# Designing a minibinder against a bacterial MaoC-like protein

An arginine on a loop was the landmark of this site on a bacterial MaoC-like domain-containing protein. It offered both a positive charge to pair with and a long side chain to lean against.

Target: MPSTTYSVGEVFTKTFEFNAQNVKQFAALAGDYSPLHHDEEFARNSRFGGLIVSGTHYSALMMGMVGSYLTERGTGLGLEFNFQFRRAVLANDQVTADWVIKKIEPASKLGGDLISLHGELRNSTGELCVMAESKSLVMPSERI

Starting 80-residue minibinder: GRPRLTMGFKSESPELEEQVQDYVDQINEAESMEEAMELLNEMFDLIEDYLDENPDDPAVNASPDAWADQSFQIMQMFSQ

That arginine, the target's R47, met binder residues F44, D45, E48 and W67. A second target loop presented R86 and R87, while the target's L36, F42 and F48 supplied nonpolar surface for the binder's third helix.

All structures and outcomes here came from computer prediction, and none was measured in an experiment. Each step mutated the binder and compared it with the baseline, the best design up to that point.

## 1. F44->A and A68->T

F44->A with A68->T ranked far lower, and both were discarded. On helix 2, F44 had rested against the target's R47; on helix 3, A68 had grazed the target's L36. Losing the ring or adding a branched side chain could have hurt, but the variant could not be placed reliably on the target.

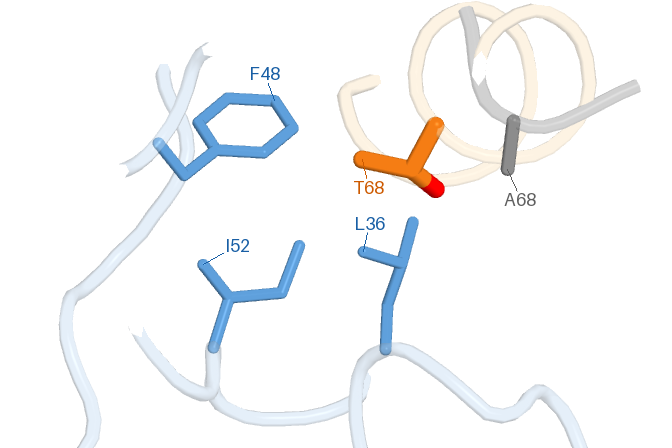
A68->T near target L36, F48 and I52, with the old side chain gray, the new one orange and target residues blue. In every panel, a dashed line is a polar contact in that particular model; only those that persist from model to model count as bonds in the text.

## 2. E48->Q and P58->S

E48->Q and P58->S were predicted to boost binding and entered the baseline. On helix 2, E48 had formed salt bridges with the target's R47 and R87. Neutral Q48 instead hydrogen-bonded to the backbone of R86 and lay against R87, while loop position 58 remained peripheral. Glutamine's amide can donate a hydrogen bond, unlike charged glutamate, which may have helped, though neither mutation was tested alone.

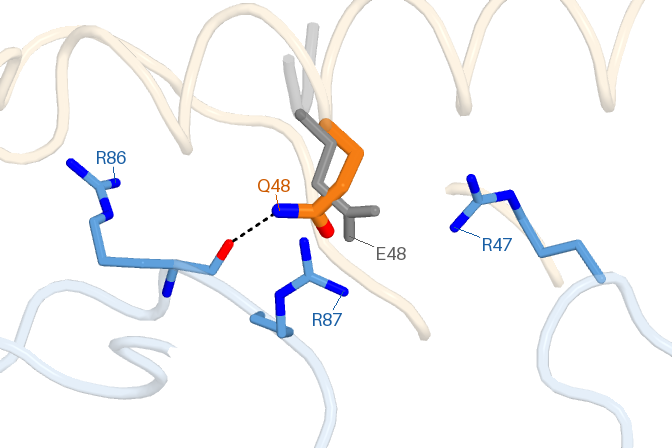
E48->Q beside target R47, R86 and R87.

## 3. D45->F and D56->E

The pair D45->F and D56->E ranked far lower and was dropped. D45, on helix 2, had made a salt bridge with the target's R47, whereas phenylalanine found no lasting partner. Loop residue 56 only skimmed the target in either form, making the lost charge pair the likelier cause.

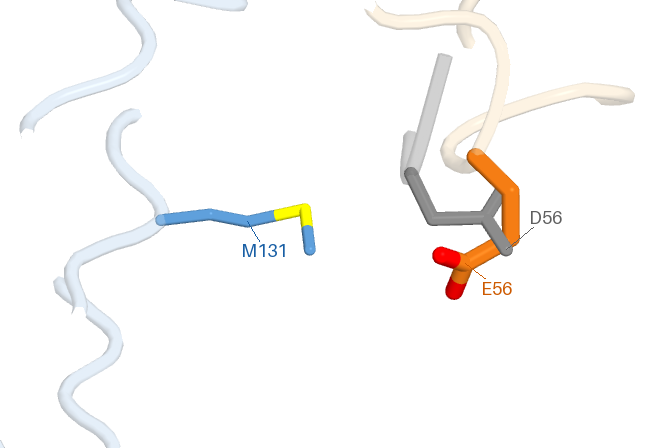
D56->E near target M131.

## 4. F44->E and S58->Y

F44->E with S58->Y was computed to be strongly unfavorable, leaving the baseline unchanged. F44 had touched the target's R47 through packing and a backbone hydrogen bond, and S58 had brushed Q84 and R86. An acid near arginine might seem attractive, but this variant had no dependable binding pose, so the cause stayed uncertain.

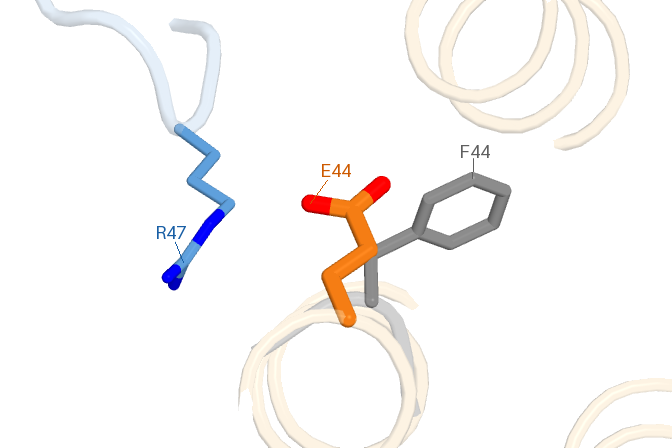
F44->E beside target R47.

## 5. Q48->L, L51->K and D56->S

Together, Q48->L, L51->K and D56->S were predicted to diminish binding sharply and were rejected. Q48 and L51, both on helix 2, had engaged the target's R86, which D56 scarcely reached. No trustworthy pose emerged. Leucine cannot reproduce glutamine's side-chain hydrogen bond, and lysine may have been repelled by the arginines.

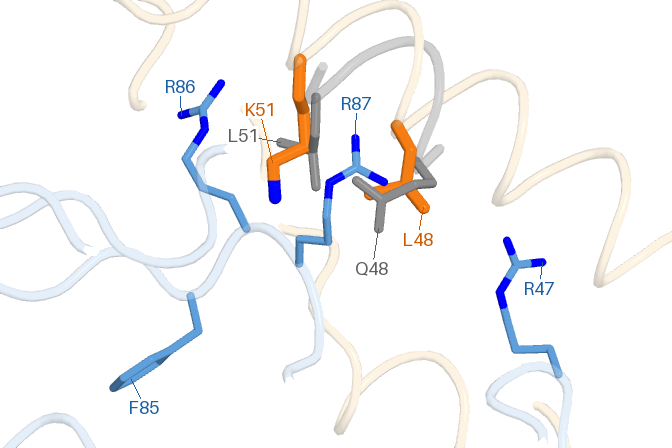
Q48->L and L51->K near target R47, F85, R86 and R87.

## 6. Q48->S and P64->L

Q48->S and P64->L ranked far below the baseline and were not kept. Q48 had reached the backbone of the target's R86, and P64, on helix 3, had nestled against the target's F48 and I52. The new complex was too uncertain to read, but serine may have been too short, or leucine too bulky.

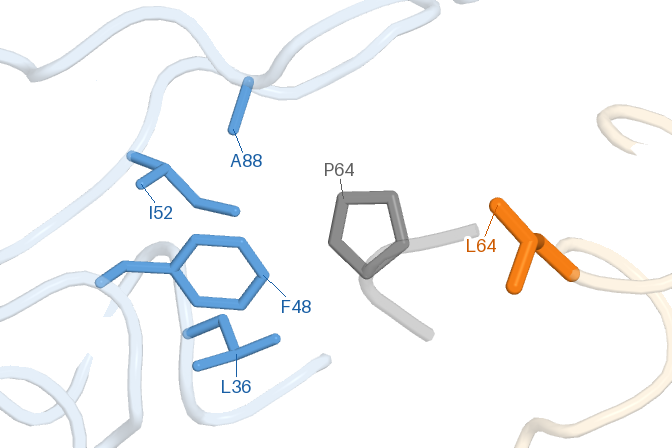
P64->L, laid onto the earlier design's pose, among target L36, F48, I52 and A88.

## 7. N41->H and P64->K

Combining N41->H with P64->K proved strongly unfavorable in the calculation, so the baseline stood. N41, on helix 2, had hardly met the target's R47, whereas P64 had occupied the nonpolar patch at F48 and I52. With no convincing pose, one could only infer that this patch preferred compact, rigid proline to a long, charged side chain.

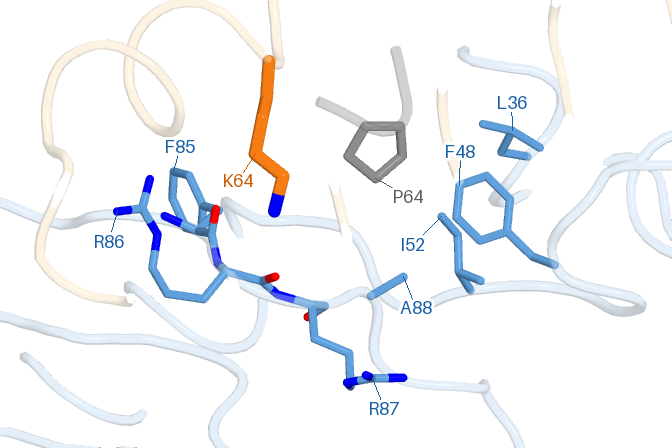
P64->K, laid onto the earlier design's pose, near target L36, F48, I52 and F85 through A88.

## 8. L51->I and W67->Y

L51->I with W67->Y ranked higher and became the baseline. Isoleucine leaned on the target's R86 as leucine had. On helix 3, tyrosine gave up tryptophan's contact with the target's F42, kept those with S46 and R47, and added a hydrogen bond to the backbone of R47. A ring bearing a hydroxyl plausibly suited this loop, although isoleucine may have contributed.

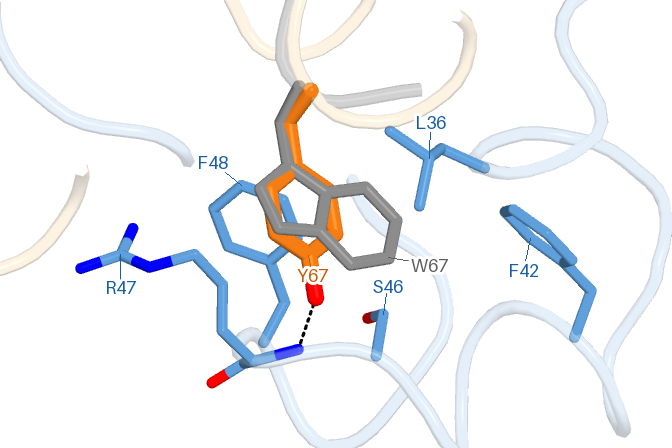
W67->Y among target L36, F42, S46, R47 and F48.

## 9. D56->N, D57->Q and Y67->F

D56->N, D57->Q and Y67->F were predicted to diminish binding greatly and were set aside. In the binder's loop, residue 56 stayed marginal and residue 57 kept its backbone hydrogen bond to the target's R86. F67 touched more of the target, including L36 and F48, but lost the bond to R47's backbone. The missing hydroxyl may have mattered, as may the removal of negative charge near R86.

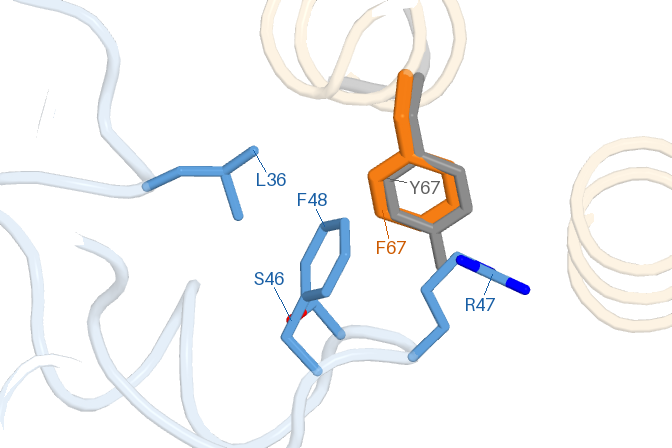
Y67->F among target L36, S46, R47 and F48.

## 10. Q48->E and S58->V

Q48->E plus S58->V ranked far lower, and neither was retained. Restoring glutamate removed the amide that had bonded to the target's R86 backbone, while valine replaced a loop serine just within reach of Q84. The model found no reliable arrangement. Since the starting design had docked with E48, glutamate alone was an incomplete explanation.

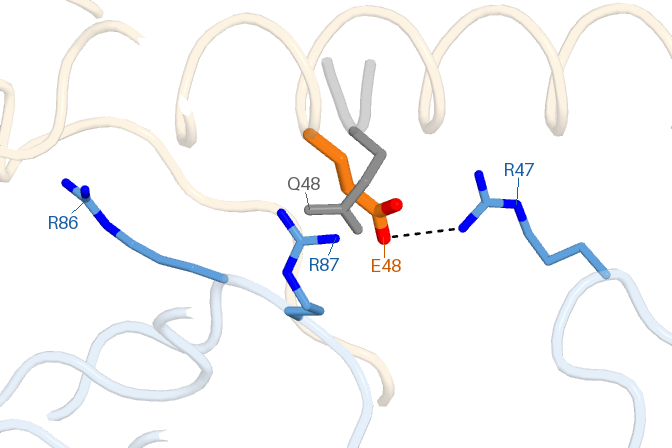
Q48->E near target R47, R86 and R87.

## 11. E38->D and S71->M

E38->D with S71->M left the ranking essentially unchanged and was not adopted. Residue 38, on helix 2, had no regular target partner either way. On helix 3, serine had just grazed the target's F42, whereas the longer methionine settled against F42 and S46. Extra packing brought no clear net benefit here.

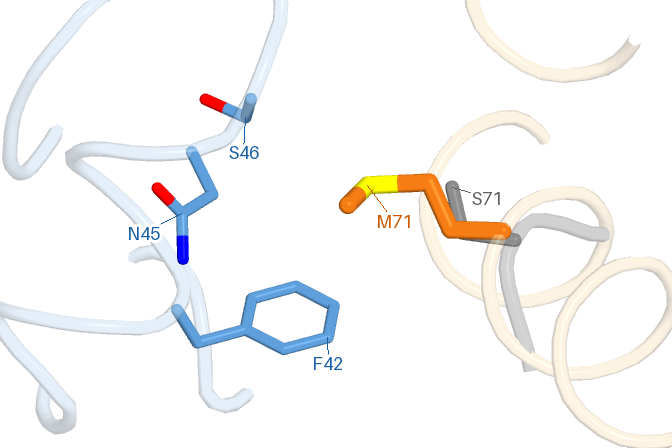
S71->M beside target F42, N45 and S46.

## 12. D45->E and D57->Y

D45->E and D57->Y were computed to be highly unfavorable and were abandoned. E45 preserved the salt bridge with the target's R47, but Y57 lost the backbone hydrogen bond to R86, and the binder's P64 slipped off the target's F48. Replacing a small acid with a large ring may have disturbed the loop.

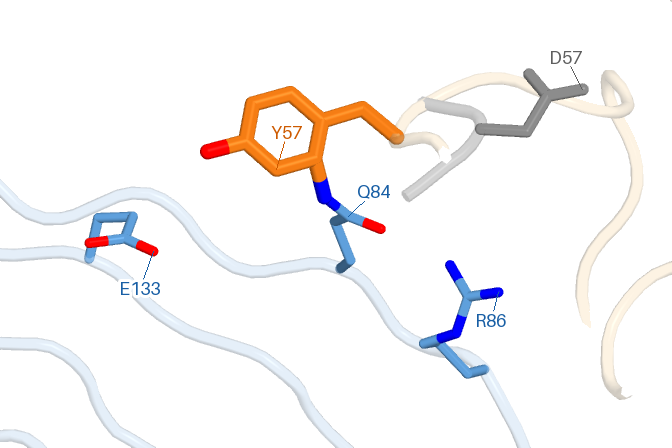
D57->Y near target Q84, R86 and E133.

## 13. Q70->A, S71->M and M75->K

Q70->A, S71->M and M75->K, all on helix 3, were predicted to boost binding and were carried forward. M71 again lay against the target's F42 and S46, and the binder's Y67 gained contact with F48. Residue 70 stayed off the interface, and residue 75 lost its slight touch on F42. Because the same packing had appeared without benefit in step 11, contacts did not explain the gain.

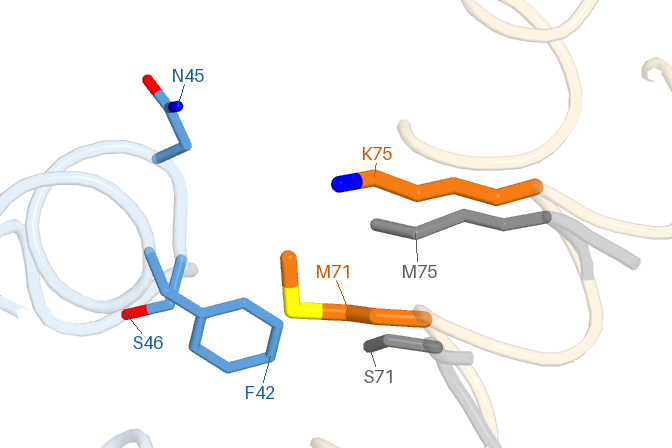
S71->M and M75->K near target F42, N45 and S46.

## 14. I51->Q, N54->D and P55->Q

The trio I51->Q, N54->D and P55->Q ranked far lower and was rejected. Q51 added a hydrogen bond to the target's F85 backbone, loop residue D54 gained a backbone bond to R86, and Q55 retained proline's. However, the binder's P64 left the target's F48, and D65 lost its hydrogen bond to S34. Local gains may have come at the cost of seating helix 3.

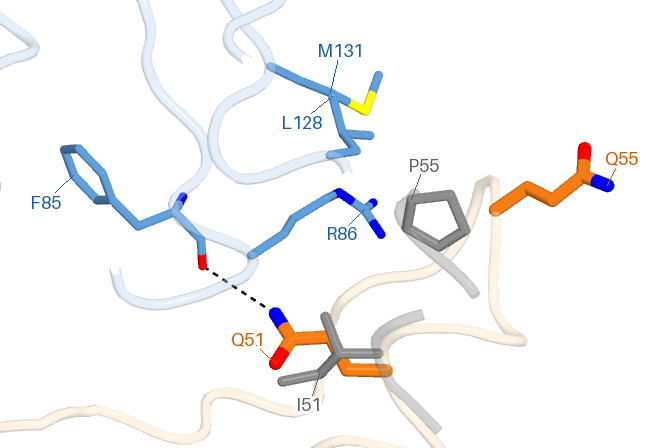
P55->Q and I51->Q near target F85, R86, L128 and M131.

## 15. F44->L, Y67->D and F72->L

A large predicted drop in binding followed F44->L, Y67->D and F72->L, so the baseline held. L44 still touched the target's R47, and L72, on helix 3, newly reached F42. D67 formed a salt bridge with R47 but lacked tyrosine's bond to its backbone, and the binder's D45 lost its own bridge. The new acid may simply have competed for an arginine already paired.

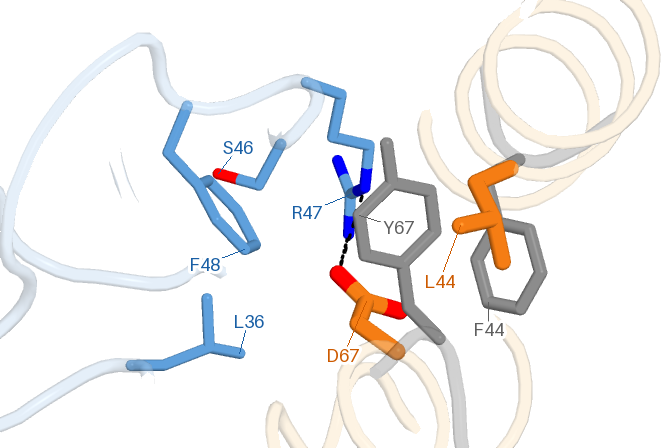
Y67->D and F44->L among target L36, S46, R47 and F48.

## 16. D49->E and Q76->K

D49->E and Q76->K were computed to be roughly neutral and were not taken up. These positions, on helices 2 and 3 respectively, made no persistent target contact before or after, which probably explained their tolerance.

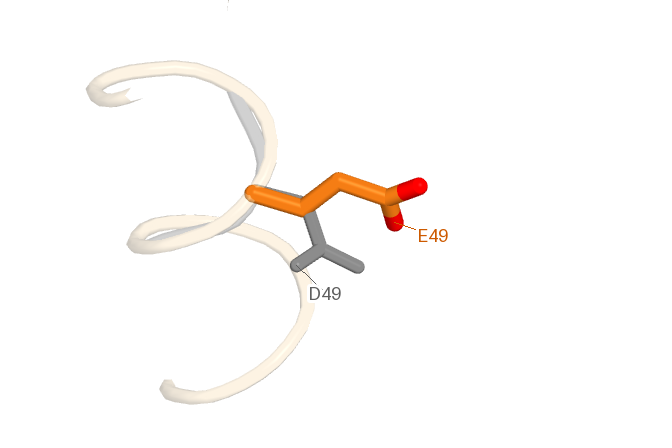
D49->E, with no target residue close enough to draw.

## 17. F44->Q and P55->K

F44->Q with P55->K ranked lower and was discarded. Q44 still lay against the target's R47. K55 packed against the target's L128 and M131, but lost proline's backbone bond to R86 and brought positive charge near R122. Repulsion, loss of the aromatic ring, or both could have been responsible.

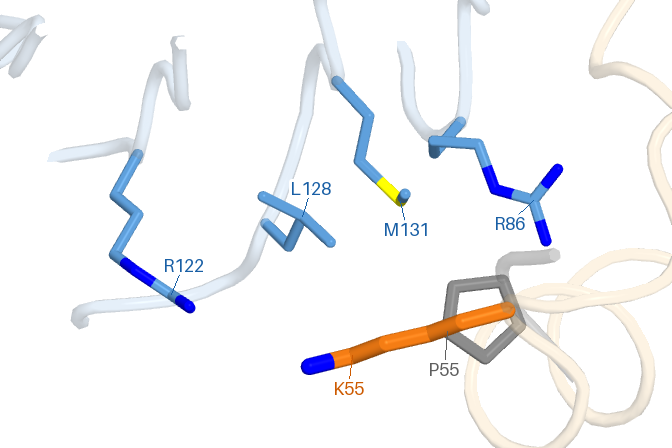
P55->K near target R86, R122, L128 and M131.

## 18. N41->A and F44->I

N41->A and F44->I were predicted to diminish binding markedly and were not kept. Residue 41 remained at the fringe of the target's R47, and I44 still packed against it. Yet the binder's P64, D65 and Y67 lost contact with the target's F48, S34 and S46, respectively. Perhaps a flat ring on R47 helped orient the whole binder.

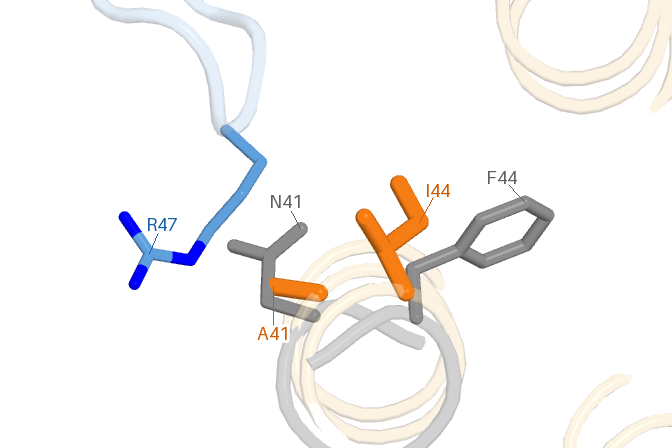
F44->I and N41->A beside target R47.

## What the target wanted

The best design, from step 13, carried E48->Q, L51->I, P58->S, W67->Y, Q70->A, S71->M and M75->K. It ranked far above the start, with a confidently predicted interface.

Final design: GRPRLTMGFKSESPELEEQVQDYVDQINEAESMEEAMELLNEMFDLIQDYIDENPDDSAVNASPDAYADAMFQIKQMFSQ

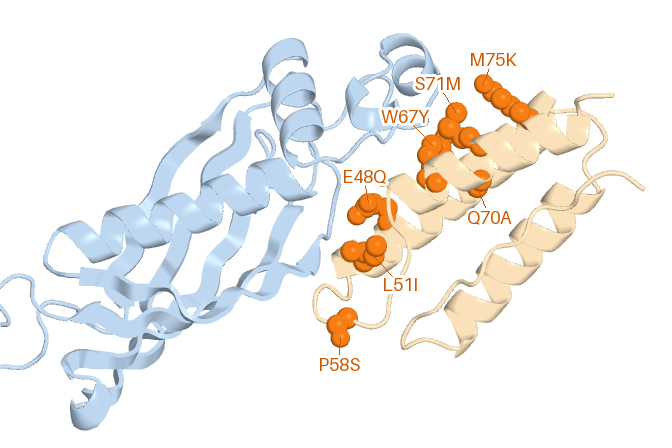
The final complex, with the target pale blue, the binder pale orange and side chains changed from the start as orange spheres.

Around the target's R47, the predictions favored an aromatic ring at binder position 44, an acid at 45, and a tyrosine at 67 that could both pack and hydrogen-bond. Along the target's R86 and R87, they favored the binder's neutral amide Q48, nonpolar I51 and acidic D52, with P55 and D57 supplying backbone hydrogen bonds.

On helix 3, the preferred design placed compact P64 against the target's F48 and I52, D65 within hydrogen-bonding reach of S34, small A68 against L36 and F42, and flexible, nonpolar M71 against F42 and S46.

The predictions argued against replacing the binder's F44, P64 or Y67, removing the acid at 45, or putting lysine at 51 or 55 near the target's arginines. Mutations always came in groups, so these preferences remained inferences. New salt bridges and extra contacts were no guarantee of a higher rank, especially when helix 3 lost its hold on the target's F48.